Varying a nanobody against an Mth938-like domain-containing protein

Let us begin with an arginine. It sits in a loop near the end of our target, an Mth938-like domain-containing protein from Alphaproteobacteria, and the starting nanobody meets it with a salt bridge, backbone hydrogen bonds and a proline ring.

Here is the target: MELKMEIPASRRVVEAYGDGGFRVSGERHLGSLLVTPERVFPWVATRIDEMDLASLAPLLAMAEDLDIVLIGCGPRMTLLPRPLREALSAAGIAPETMDTGAACRTYNVLIQEDRRVAAALIAL

And here is the starting binder: QLQLVESGGGLVQAGGSMRLSCAASGTIRKYDFGWHRQAPGKQRELVAKILPFGIIYDDSVKGRFTISRDNTKNTVYLQMNSLKVEDTAVYYCAAARRYPTTTTYWGQGTQVTVSS

Here is the predicted structure of the unmutated complex.
């Protein structure tokens, strides 16, 4: 799925998703991805019930700079395990769960608004 | 409740420089910061603002003023160079956080007077 981009390429946005990966800032990334305003990180999670707090270490390291993390759960929304939701909230980061396509689109909107947001995206 | 205290204002001759400081009572990392000014008889106007991904300057101060922040000291600065009489105003520091709703905190202001 190619997303229409209206903001300068200097901001990190998700330009495309699908076929097992993402395109961010002109670069293709295979597999699941953590996207932050400053950089991207490979993410080992392939299912929402496989993600653990340790896999989110790059986001937790910047928790004082984030308000929201969007959780792209794959092809359809799945509930975030309660212990993980509580750990993110305790770190000061509000988790917002949705399907991966919705997370990509929402991330791009919030970045365009200069919001303190990151995304954890399971590949489709 | 974030408290903001401005300092560094005073009298300066046109062409001179001055640095304003805004000390915050707590961490400033999740806040957008801005400097505003209010000249006599005018409404308060934005001078400069730090956003997560950029800095905005009013056109009248571009190239002369620089906003910056030090998260470890919870302090925001406005470096003002090539000052003009038109820059005379009370300068206010503002901190805003837009989650879950927008909350804005203001300092009490510091006077900057530029003499010819």
């Amino acid at each position: 799925m190619e997303l229409k981009m209206e903001i300068p390429a200097s901001r990190r946005v998700v330009e495309a998703y699908g076929d097992g990966g993402f395109r961010v800032s002109g670069e293709r990334h295979l597999g699941s991805l953590l996207v932050t305003p400053e950089r991207v990180f490979p993410w080992v999670a392939t299912r929402i019930d496989e993600m653990d707090l340790a896999s989110l270490a790059p986001l937790l390291a910047m928790a004082e700079d984030l308000d929201i993390v969007l959780i792209g759960c794959g092809p359809r929304m799945t509930l975030l395990p309660r212990p993980l939701r509580e750990a993110l909230s305790a770190a000061g980061i509000a988790p917002e769960t949705m399907d991966t396509g919705a997370a990509c689109r929402t991330y791009n909107v919030l970045i365009q608004e200069d919001r303190r947001v990151a995304a954890a995206l399971i590949a489709l | 409740q974030l408290q903001l205290v401005e300092s560094g204002g005073g009298l300066v001759q046109a062409g001179g420089s001055m640095r304003l400081s805004c000390a915050a009572s707590g961490t400033i990392r999740k806040y957008d910061f801005g400097w505003h000014r209010q000249a006599p008889g005018k409404q308060r106007e934005l001078v400069a603002k730090i956003l997560p991904f950029g800095i905005i300057y009013d056109d009248s101060v571009k190239g002369r003023f620089t906003i910056s922040r030090d998260n470890t000291k919870n302090t925001v600065y406005l470096q003002m160079n090539s000052l003009k009489v038109e820059d005379t105003a009370v300068y206010y520091c503002a901190a805003a956080r837009r989650y879950p709703t927008t909350t804005t905190y203001w300092g009490q202001g510091t006077q900057v007077t530029v003499s010819s």

Every structure we discuss, and every verdict on binding, comes from computation rather than measurement. Residues are numbered sequentially along each chain, not by an antibody scheme.

Our arginine is Arg116, and it shares its loop with Asp114 and Arg115. A second target loop carries the acidic Glu64, Asp65 and Asp67. The binder reaches this surface with its three binding loops, CDR1, CDR2 and CDR3. Each mutant is built on, and compared with, the best design so far, which we call the reference.

Mutant 1. We make F53W and G54S in CDR2. The binder's Phe53 rests against the target's Pro37, Ile111 and Asp114, while Gly54 has no lasting contact. Predicted binding is stronger, and this mutant becomes the reference. Trp53 leaves Ile111, reaches Arg11 and Glu38, and hydrogen-bonds to the Arg115 backbone. Its own backbone bonds to Asp114, as does Ser54. Broader packing and added polar contacts may both help, but we cannot divide the credit.

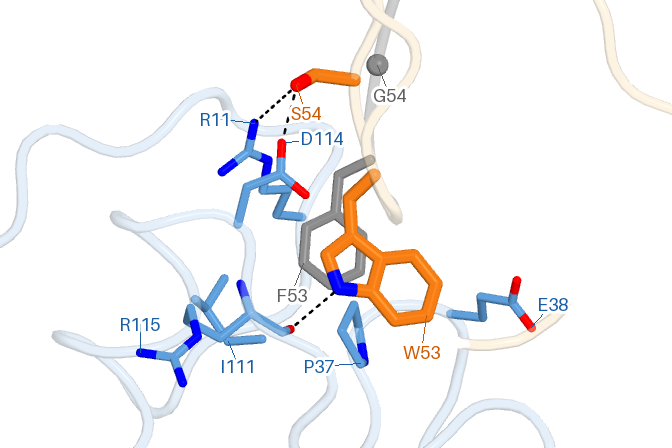
F53W and G54S, with old side chains gray, new ones orange, and target Arg11, Pro37, Glu38, Ile111, Asp114 and Arg115 blue. Each close-up shows one of several predicted models, with close polar atoms joined by dashes; the description keeps to bonds found in a majority of the models.

Mutant 2. Now consider D32E in CDR1 with R97D in CDR3. Both old residues form salt bridges to the target, Asp32 with Arg116 and Arg97 with Asp67. Predicted affinity falls sharply, so we keep the reference. No reliable bound arrangement emerges, which leaves us to infer the cause. Aspartate at 97 would face another negative charge, and glutamate at 32 keeps its charge but may be too long.

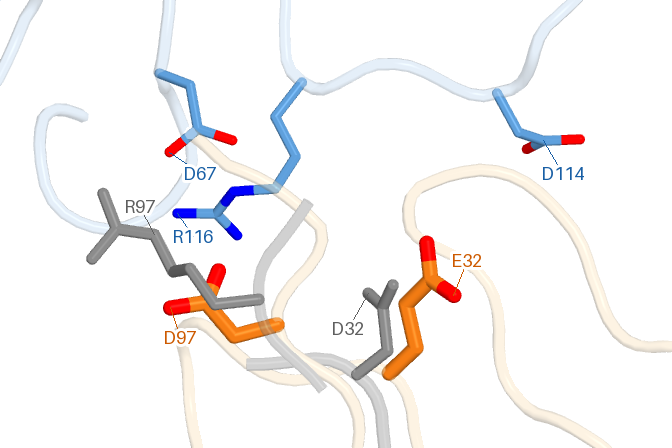
D32E and R97D, shown with target Asp67, Asp114 and Arg116.

Mutant 3. Y31R in CDR1 comes with S54Y in CDR2. Tyr31 hydrogen-bonds through its backbone to the target's Arg116, and Ser54 bonds to Asp114. The pair is computed to be unfavorable and is set aside. Arg31 preserves the backbone bond. Tyr54 touches and hydrogen-bonds to Arg11 and Asp114, but neighboring Trp53 loses its contacts with both. The new ring may compete with the tryptophan for room, though Y31R could also carry a cost.

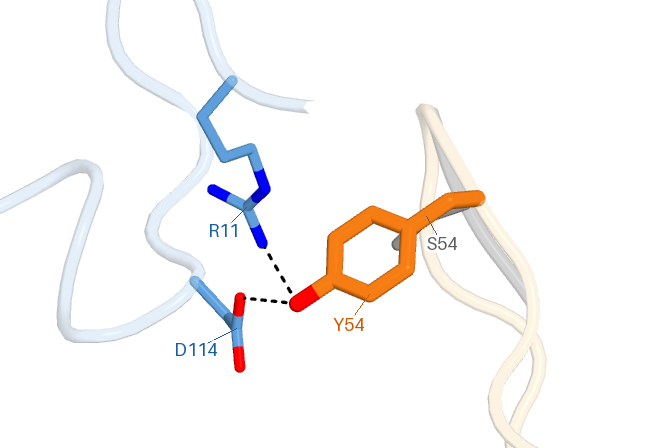
S54Y beside target Arg11 and Asp114, with the old binder laid onto the new pose.

Mutant 4. K30I and D32T both lie in CDR1. Lys30 hydrogen-bonds to the target backbone at Ala63, Leu66 and Gly92, leans on Glu64, and bonds through its own backbone to Arg116, the partner of Asp32. Predicted binding is much weaker, and the reference stands. The mutant cannot be placed with confidence. Isoleucine has no amino group to offer backbone carbonyls, and threonine has no charge to offer arginine, so either loss could be responsible.

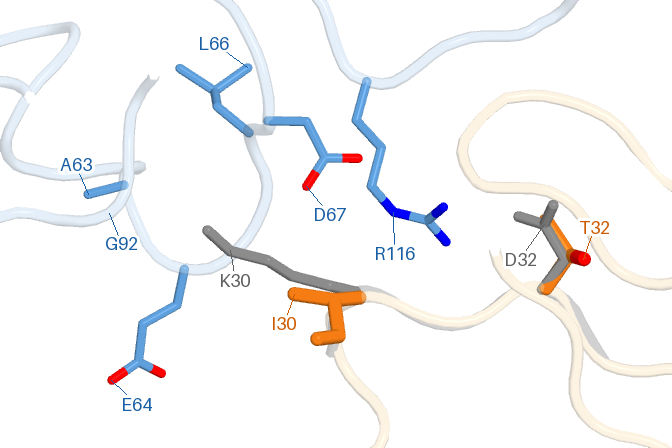
K30I and D32T laid onto the reference pose, among target Ala63, Glu64, Leu66, Asp67, Gly92 and Arg116.

Mutant 5. Here Y31R is paired with P52V in CDR2. Tyr31 has its backbone bond to the target's Arg116, and Pro52 nestles against Asp114 and Arg116. The combination is predicted to be harmful, and we leave it behind. Arg31 keeps the bond, but Val52 touches only Arg116. Elsewhere, the binder's Arg29 loses its salt bridge to Asp65, and Trp53 parts from Arg11. Proline may help shape CDR2 to fit, although its effect is not isolated.

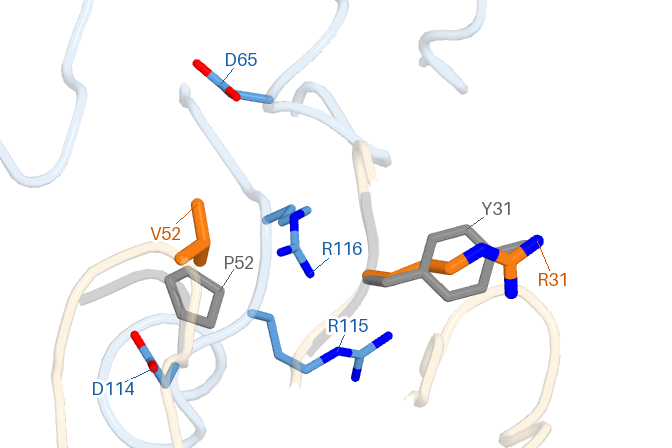
P52V and Y31R near target Asp65, Asp114, Arg115 and Arg116.

Mutant 6. D32P and R97S replace the residues that pair with the target's Arg116 and Asp67, respectively. The result is computed to be strongly unfavorable, so neither is kept. We have no trustworthy complex to inspect. Neutral side chains cannot make either salt bridge, which is a plausible cause, and proline may also distort the CDR1 backbone.

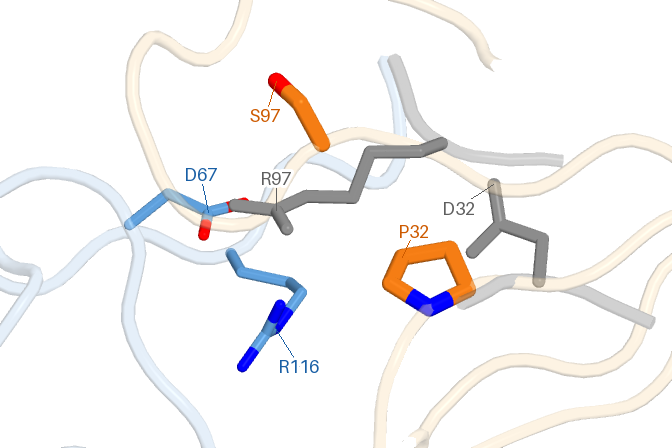
D32P and R97S with target Asp67 and Arg116.

Mutant 7. Take D32Q together with L51K in CDR2. Asp32 pairs with the target's Arg116, and Leu51 lies against Asp114. Predicted affinity falls a long way, and the reference is unchanged. Lys51 gains a salt bridge to Asp114, but Gln32 merely grazes that residue and no longer pairs with Arg116. The binder's Trp53, Ser54 and Arg98 all lose hydrogen bonding to Asp114. The new charge pair apparently cannot make up for what is lost around it.

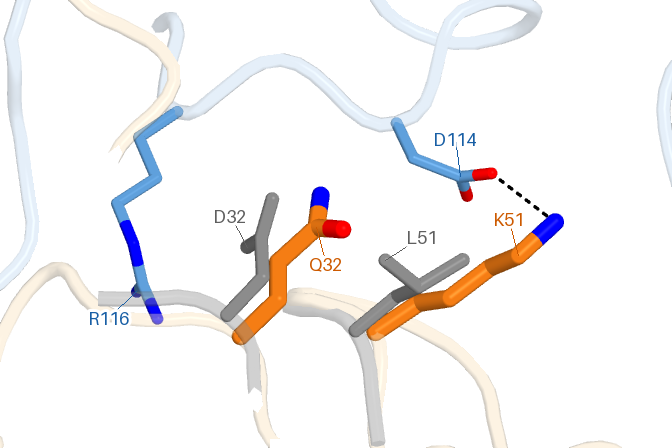
L51K and D32Q beside target Asp114 and Arg116.

Mutant 8. This one combines Y31R with P52L. Recall that the Tyr31 backbone bonds to the target's Arg116, while Pro52 touches Asp114 and Arg116. We get weaker predicted binding and stay with the reference. Arg31 holds the backbone bond, and Leu52, like valine, keeps Arg116 but loses Asp114. That suggests a preference for proline's compact ring, yet both mutants also contain Y31R, which could explain them equally well.

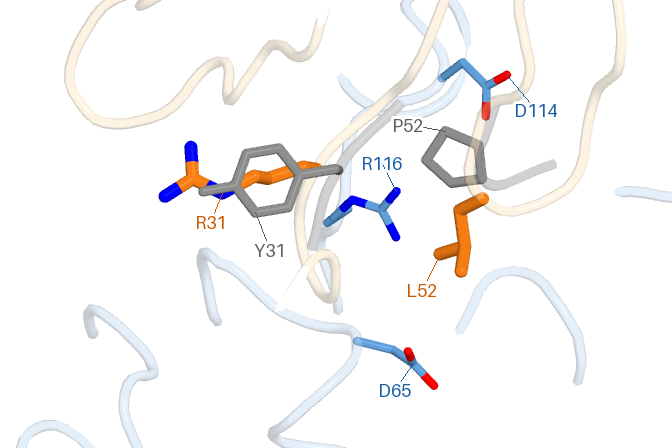
P52L and Y31R with target Asp65, Asp114 and Arg116.

Mutant 9. We move to CDR3 for R98T and Y99M. Arg98 hydrogen-bonds to the target backbone at Glu113 and Asp114, and meets Arg115 through packing and a backbone bond. Tyr99 lies across Asp67, Ile68 and Ala94. These substitutions are predicted to be very harmful and are dropped. The bound geometry is uncertain. Threonine is probably too short to reproduce arginine's bonds, and methionine lacks tyrosine's flat packing face.

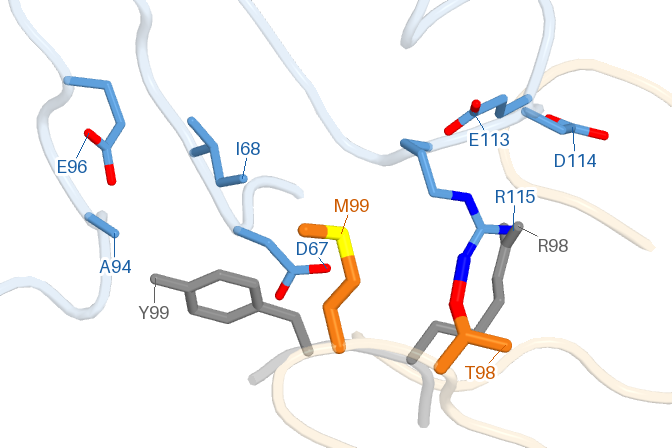
R98T and Y99M among target Asp67, Ile68, Ala94, Glu113, Asp114 and Arg115.

Mutant 10. R29F in CDR1 accompanies S54N. Arg29 forms salt bridges with the target's Glu64 and Asp65, and Ser54 hydrogen-bonds to Asp114. Predicted binding is about the same, so the reference stays. Phe29 still lies against Glu64, without the salt bridges, while Asn54 only brushes Arg11 and Asp114, and Trp53 loses its hold on Asp114. The contacts do not explain why so little changes, and they caution us against calling any of these bonds essential.

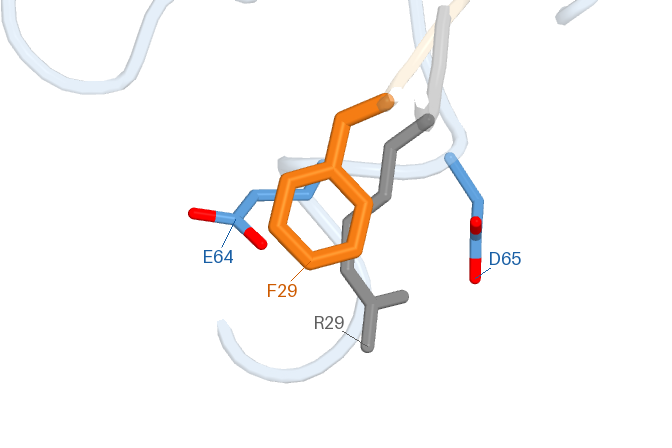
R29F next to target Glu64 and Asp65.

Mutant 11. L51K and R98K put lysines in CDR2 and CDR3. Leu51 touches the target's Asp114, and Arg98 bonds along the stretch from Glu113 to Arg115. Predicted affinity falls, and neither lysine goes forward. Lys51 makes its salt bridge to Asp114, but Trp53 loses its backbone bond there, and Lys98 retains only packing against Arg115. Since the charge at 98 is preserved, arginine's branched hydrogen-bonding tip may be what matters, though L51K may share the blame.

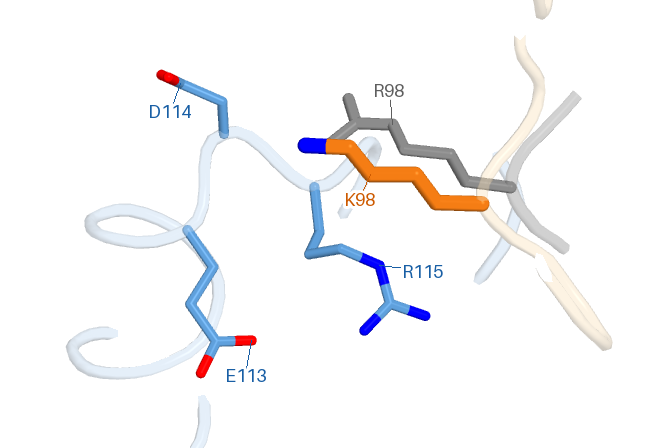
R98K alongside target Glu113, Asp114 and Arg115.

Mutant 12. What about S54W with Y99N? Ser54 bonds to the target's Asp114, and Tyr99 covers Asp67 and the strand residues Ile68 and Ala94. Predicted binding is far weaker, leaving the reference in place. Without a dependable structure, we can only reason from chemistry. Asparagine is a small, polar substitute for a ring lying on partly nonpolar surface, and tryptophan at 54 may crowd CDR2.

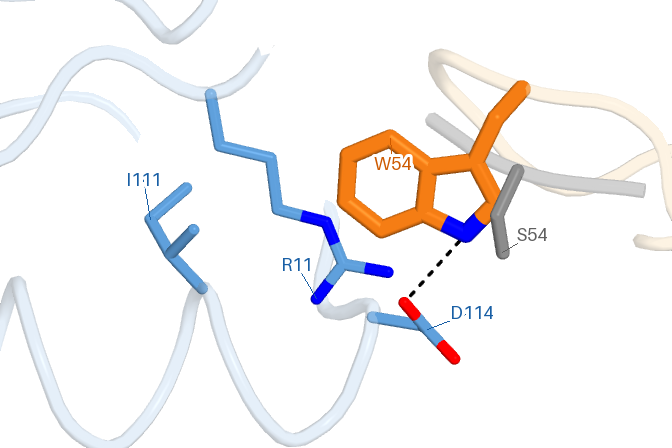
S54W with target Arg11, Ile111 and Asp114.

Mutant 13. R98T is now joined by Y99N. Arg98 follows the target's backbone at Glu113 and Asp114, and Tyr99 rests on Asp67, Ile68 and Ala94. This pairing is computed to be highly unfavorable and is not retained. The binder finds no convincing placement. With threonine at 98, neither a nonpolar nor a polar replacement at 99 fares well, perhaps because both mutants remove much of the CDR3 contact surface.

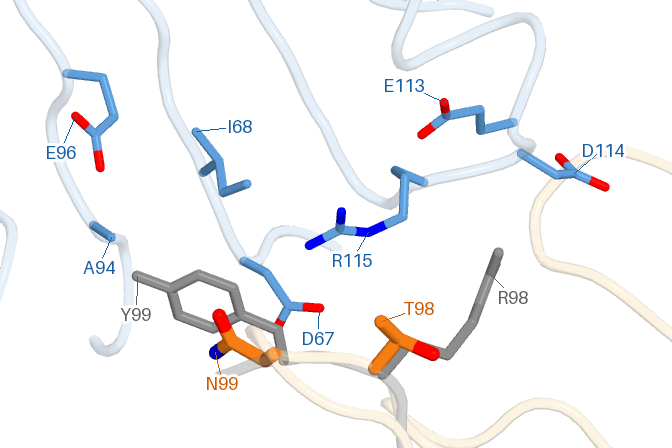
R98T and Y99N near target Asp67, Ile68, Ala94, Glu113, Asp114 and Arg115.

Mutant 14. R97G and R98Q exchange the adjacent CDR3 arginines, the first paired with the target's Asp67 and the second bonded along Glu113 to Arg115. There is a steep fall in predicted affinity, and the reference holds. New contacts cannot be assigned reliably. Glycine removes the charged side chain and may loosen the loop, while glutamine can donate hydrogen bonds but probably lacks arginine's reach.

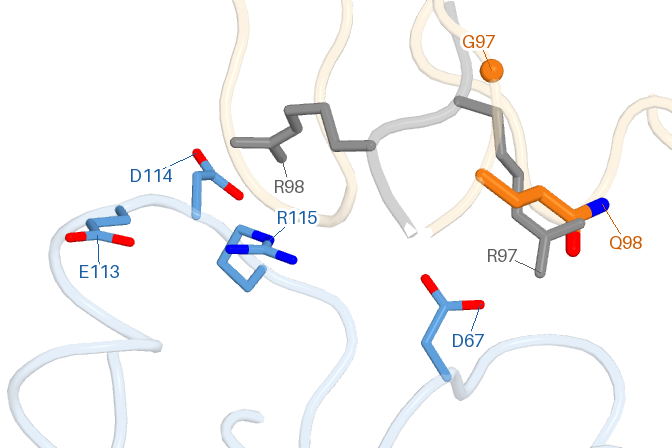
R97G and R98Q laid onto the reference pose, with target Asp67, Glu113, Asp114 and Arg115.

Mutant 15. P52S and Y99F alter CDR2 and CDR3. Pro52 sits against the target's Asp114 and Arg116, and Tyr99 against Asp67, Ile68 and Ala94. Together they are predicted to be harmful, so we keep the reference. Phe99 retains tyrosine's packing partners. Ser52 hydrogen-bonds to Asp114 and Arg116 but stops packing against Asp114. The contacts alone give no clear explanation, although losing proline's rigidity or tyrosine's hydroxyl may outweigh the added bonds.

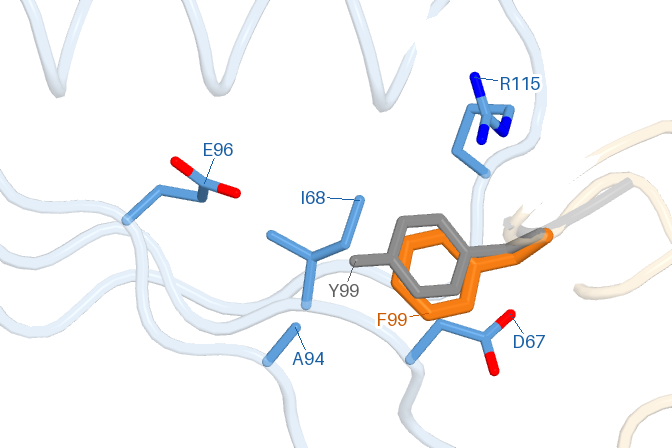
Y99F among target Asp67, Ile68, Ala94, Glu96 and Arg115.

Mutant 16. We combine W53Y in CDR2 with A96T in CDR3. Trp53 touches the target's Arg11, Pro37, Glu38 and Asp114 and bonds to the Arg115 backbone, while Ala96 makes no persistent contact. Predicted affinity rises, and this mutant becomes the reference. Tyr53 keeps the packing partners and the backbone bond to Asp114, but not the bond to Arg115. Thr96 has no steady partner either. These contacts do not account for the gain; the smaller ring may fit more easily, or threonine may support CDR3.

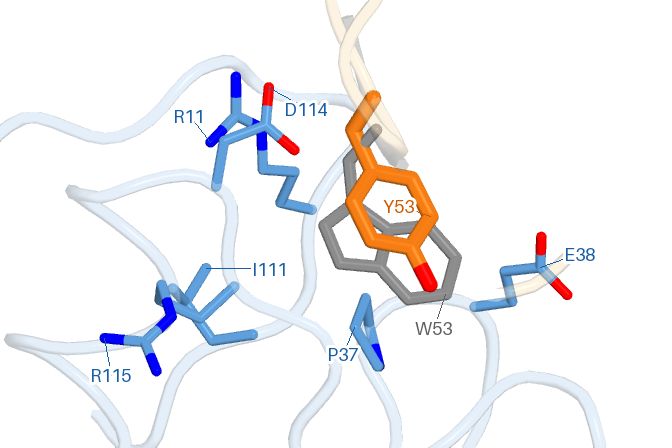
W53Y with target Arg11, Pro37, Glu38, Ile111, Asp114 and Arg115.

Mutant 16 is the best of the series. It differs from the start by F53Y, G54S and A96T, and its predicted binding is much stronger than the start's, with moderate confidence in the modelled interface.

Here is its sequence: QLQLVESGGGLVQAGGSMRLSCAASGTIRKYDFGWHRQAPGKQRELVAKILPYSIIYDDSVKGRFTISRDNTKNTVYLQMNSLKVEDTAVYYCAATRRYPTTTTYWGQGTQVTVSS

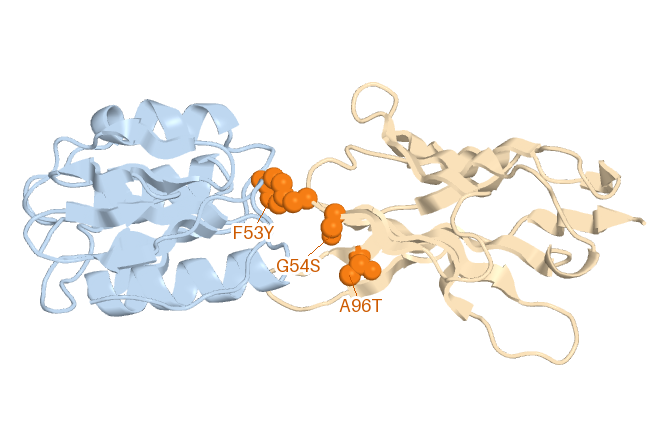
The whole final complex, with the target pale blue, the binder pale orange, and side chains that differ from the start as orange spheres.

So what does this target want? The predictions favor matched charges, with the binder's Asp32 facing the target's Arg116 and the binder's Arg97 facing Asp67. They favor long hydrogen-bond donors, Lys30 and Arg98, that reach the target's backbone. They also favor aromatic rings: Tyr53 against the target's Pro37 and Glu38, and Tyr99 over Ile68 and Ala94, where in the final design it also bonds to the target's Glu96. Around the target's Asp114, the preferred binder residues are Leu51, Pro52 and a small polar side chain at 54. Thr96 accompanies them, and Arg29 appears more negotiable.

Because the substitutions come in pairs, each single assignment remains an inference. With that caution, the predictions advise against replacing Asp32 or Lys30, shortening the CDR3 arginines, removing the ring at 99 or putting a bulky ring at 54. They also disfavor every mutant with Arg31, Lys51 or a substitute for Pro52, even those that gain a salt bridge or hydrogen bond.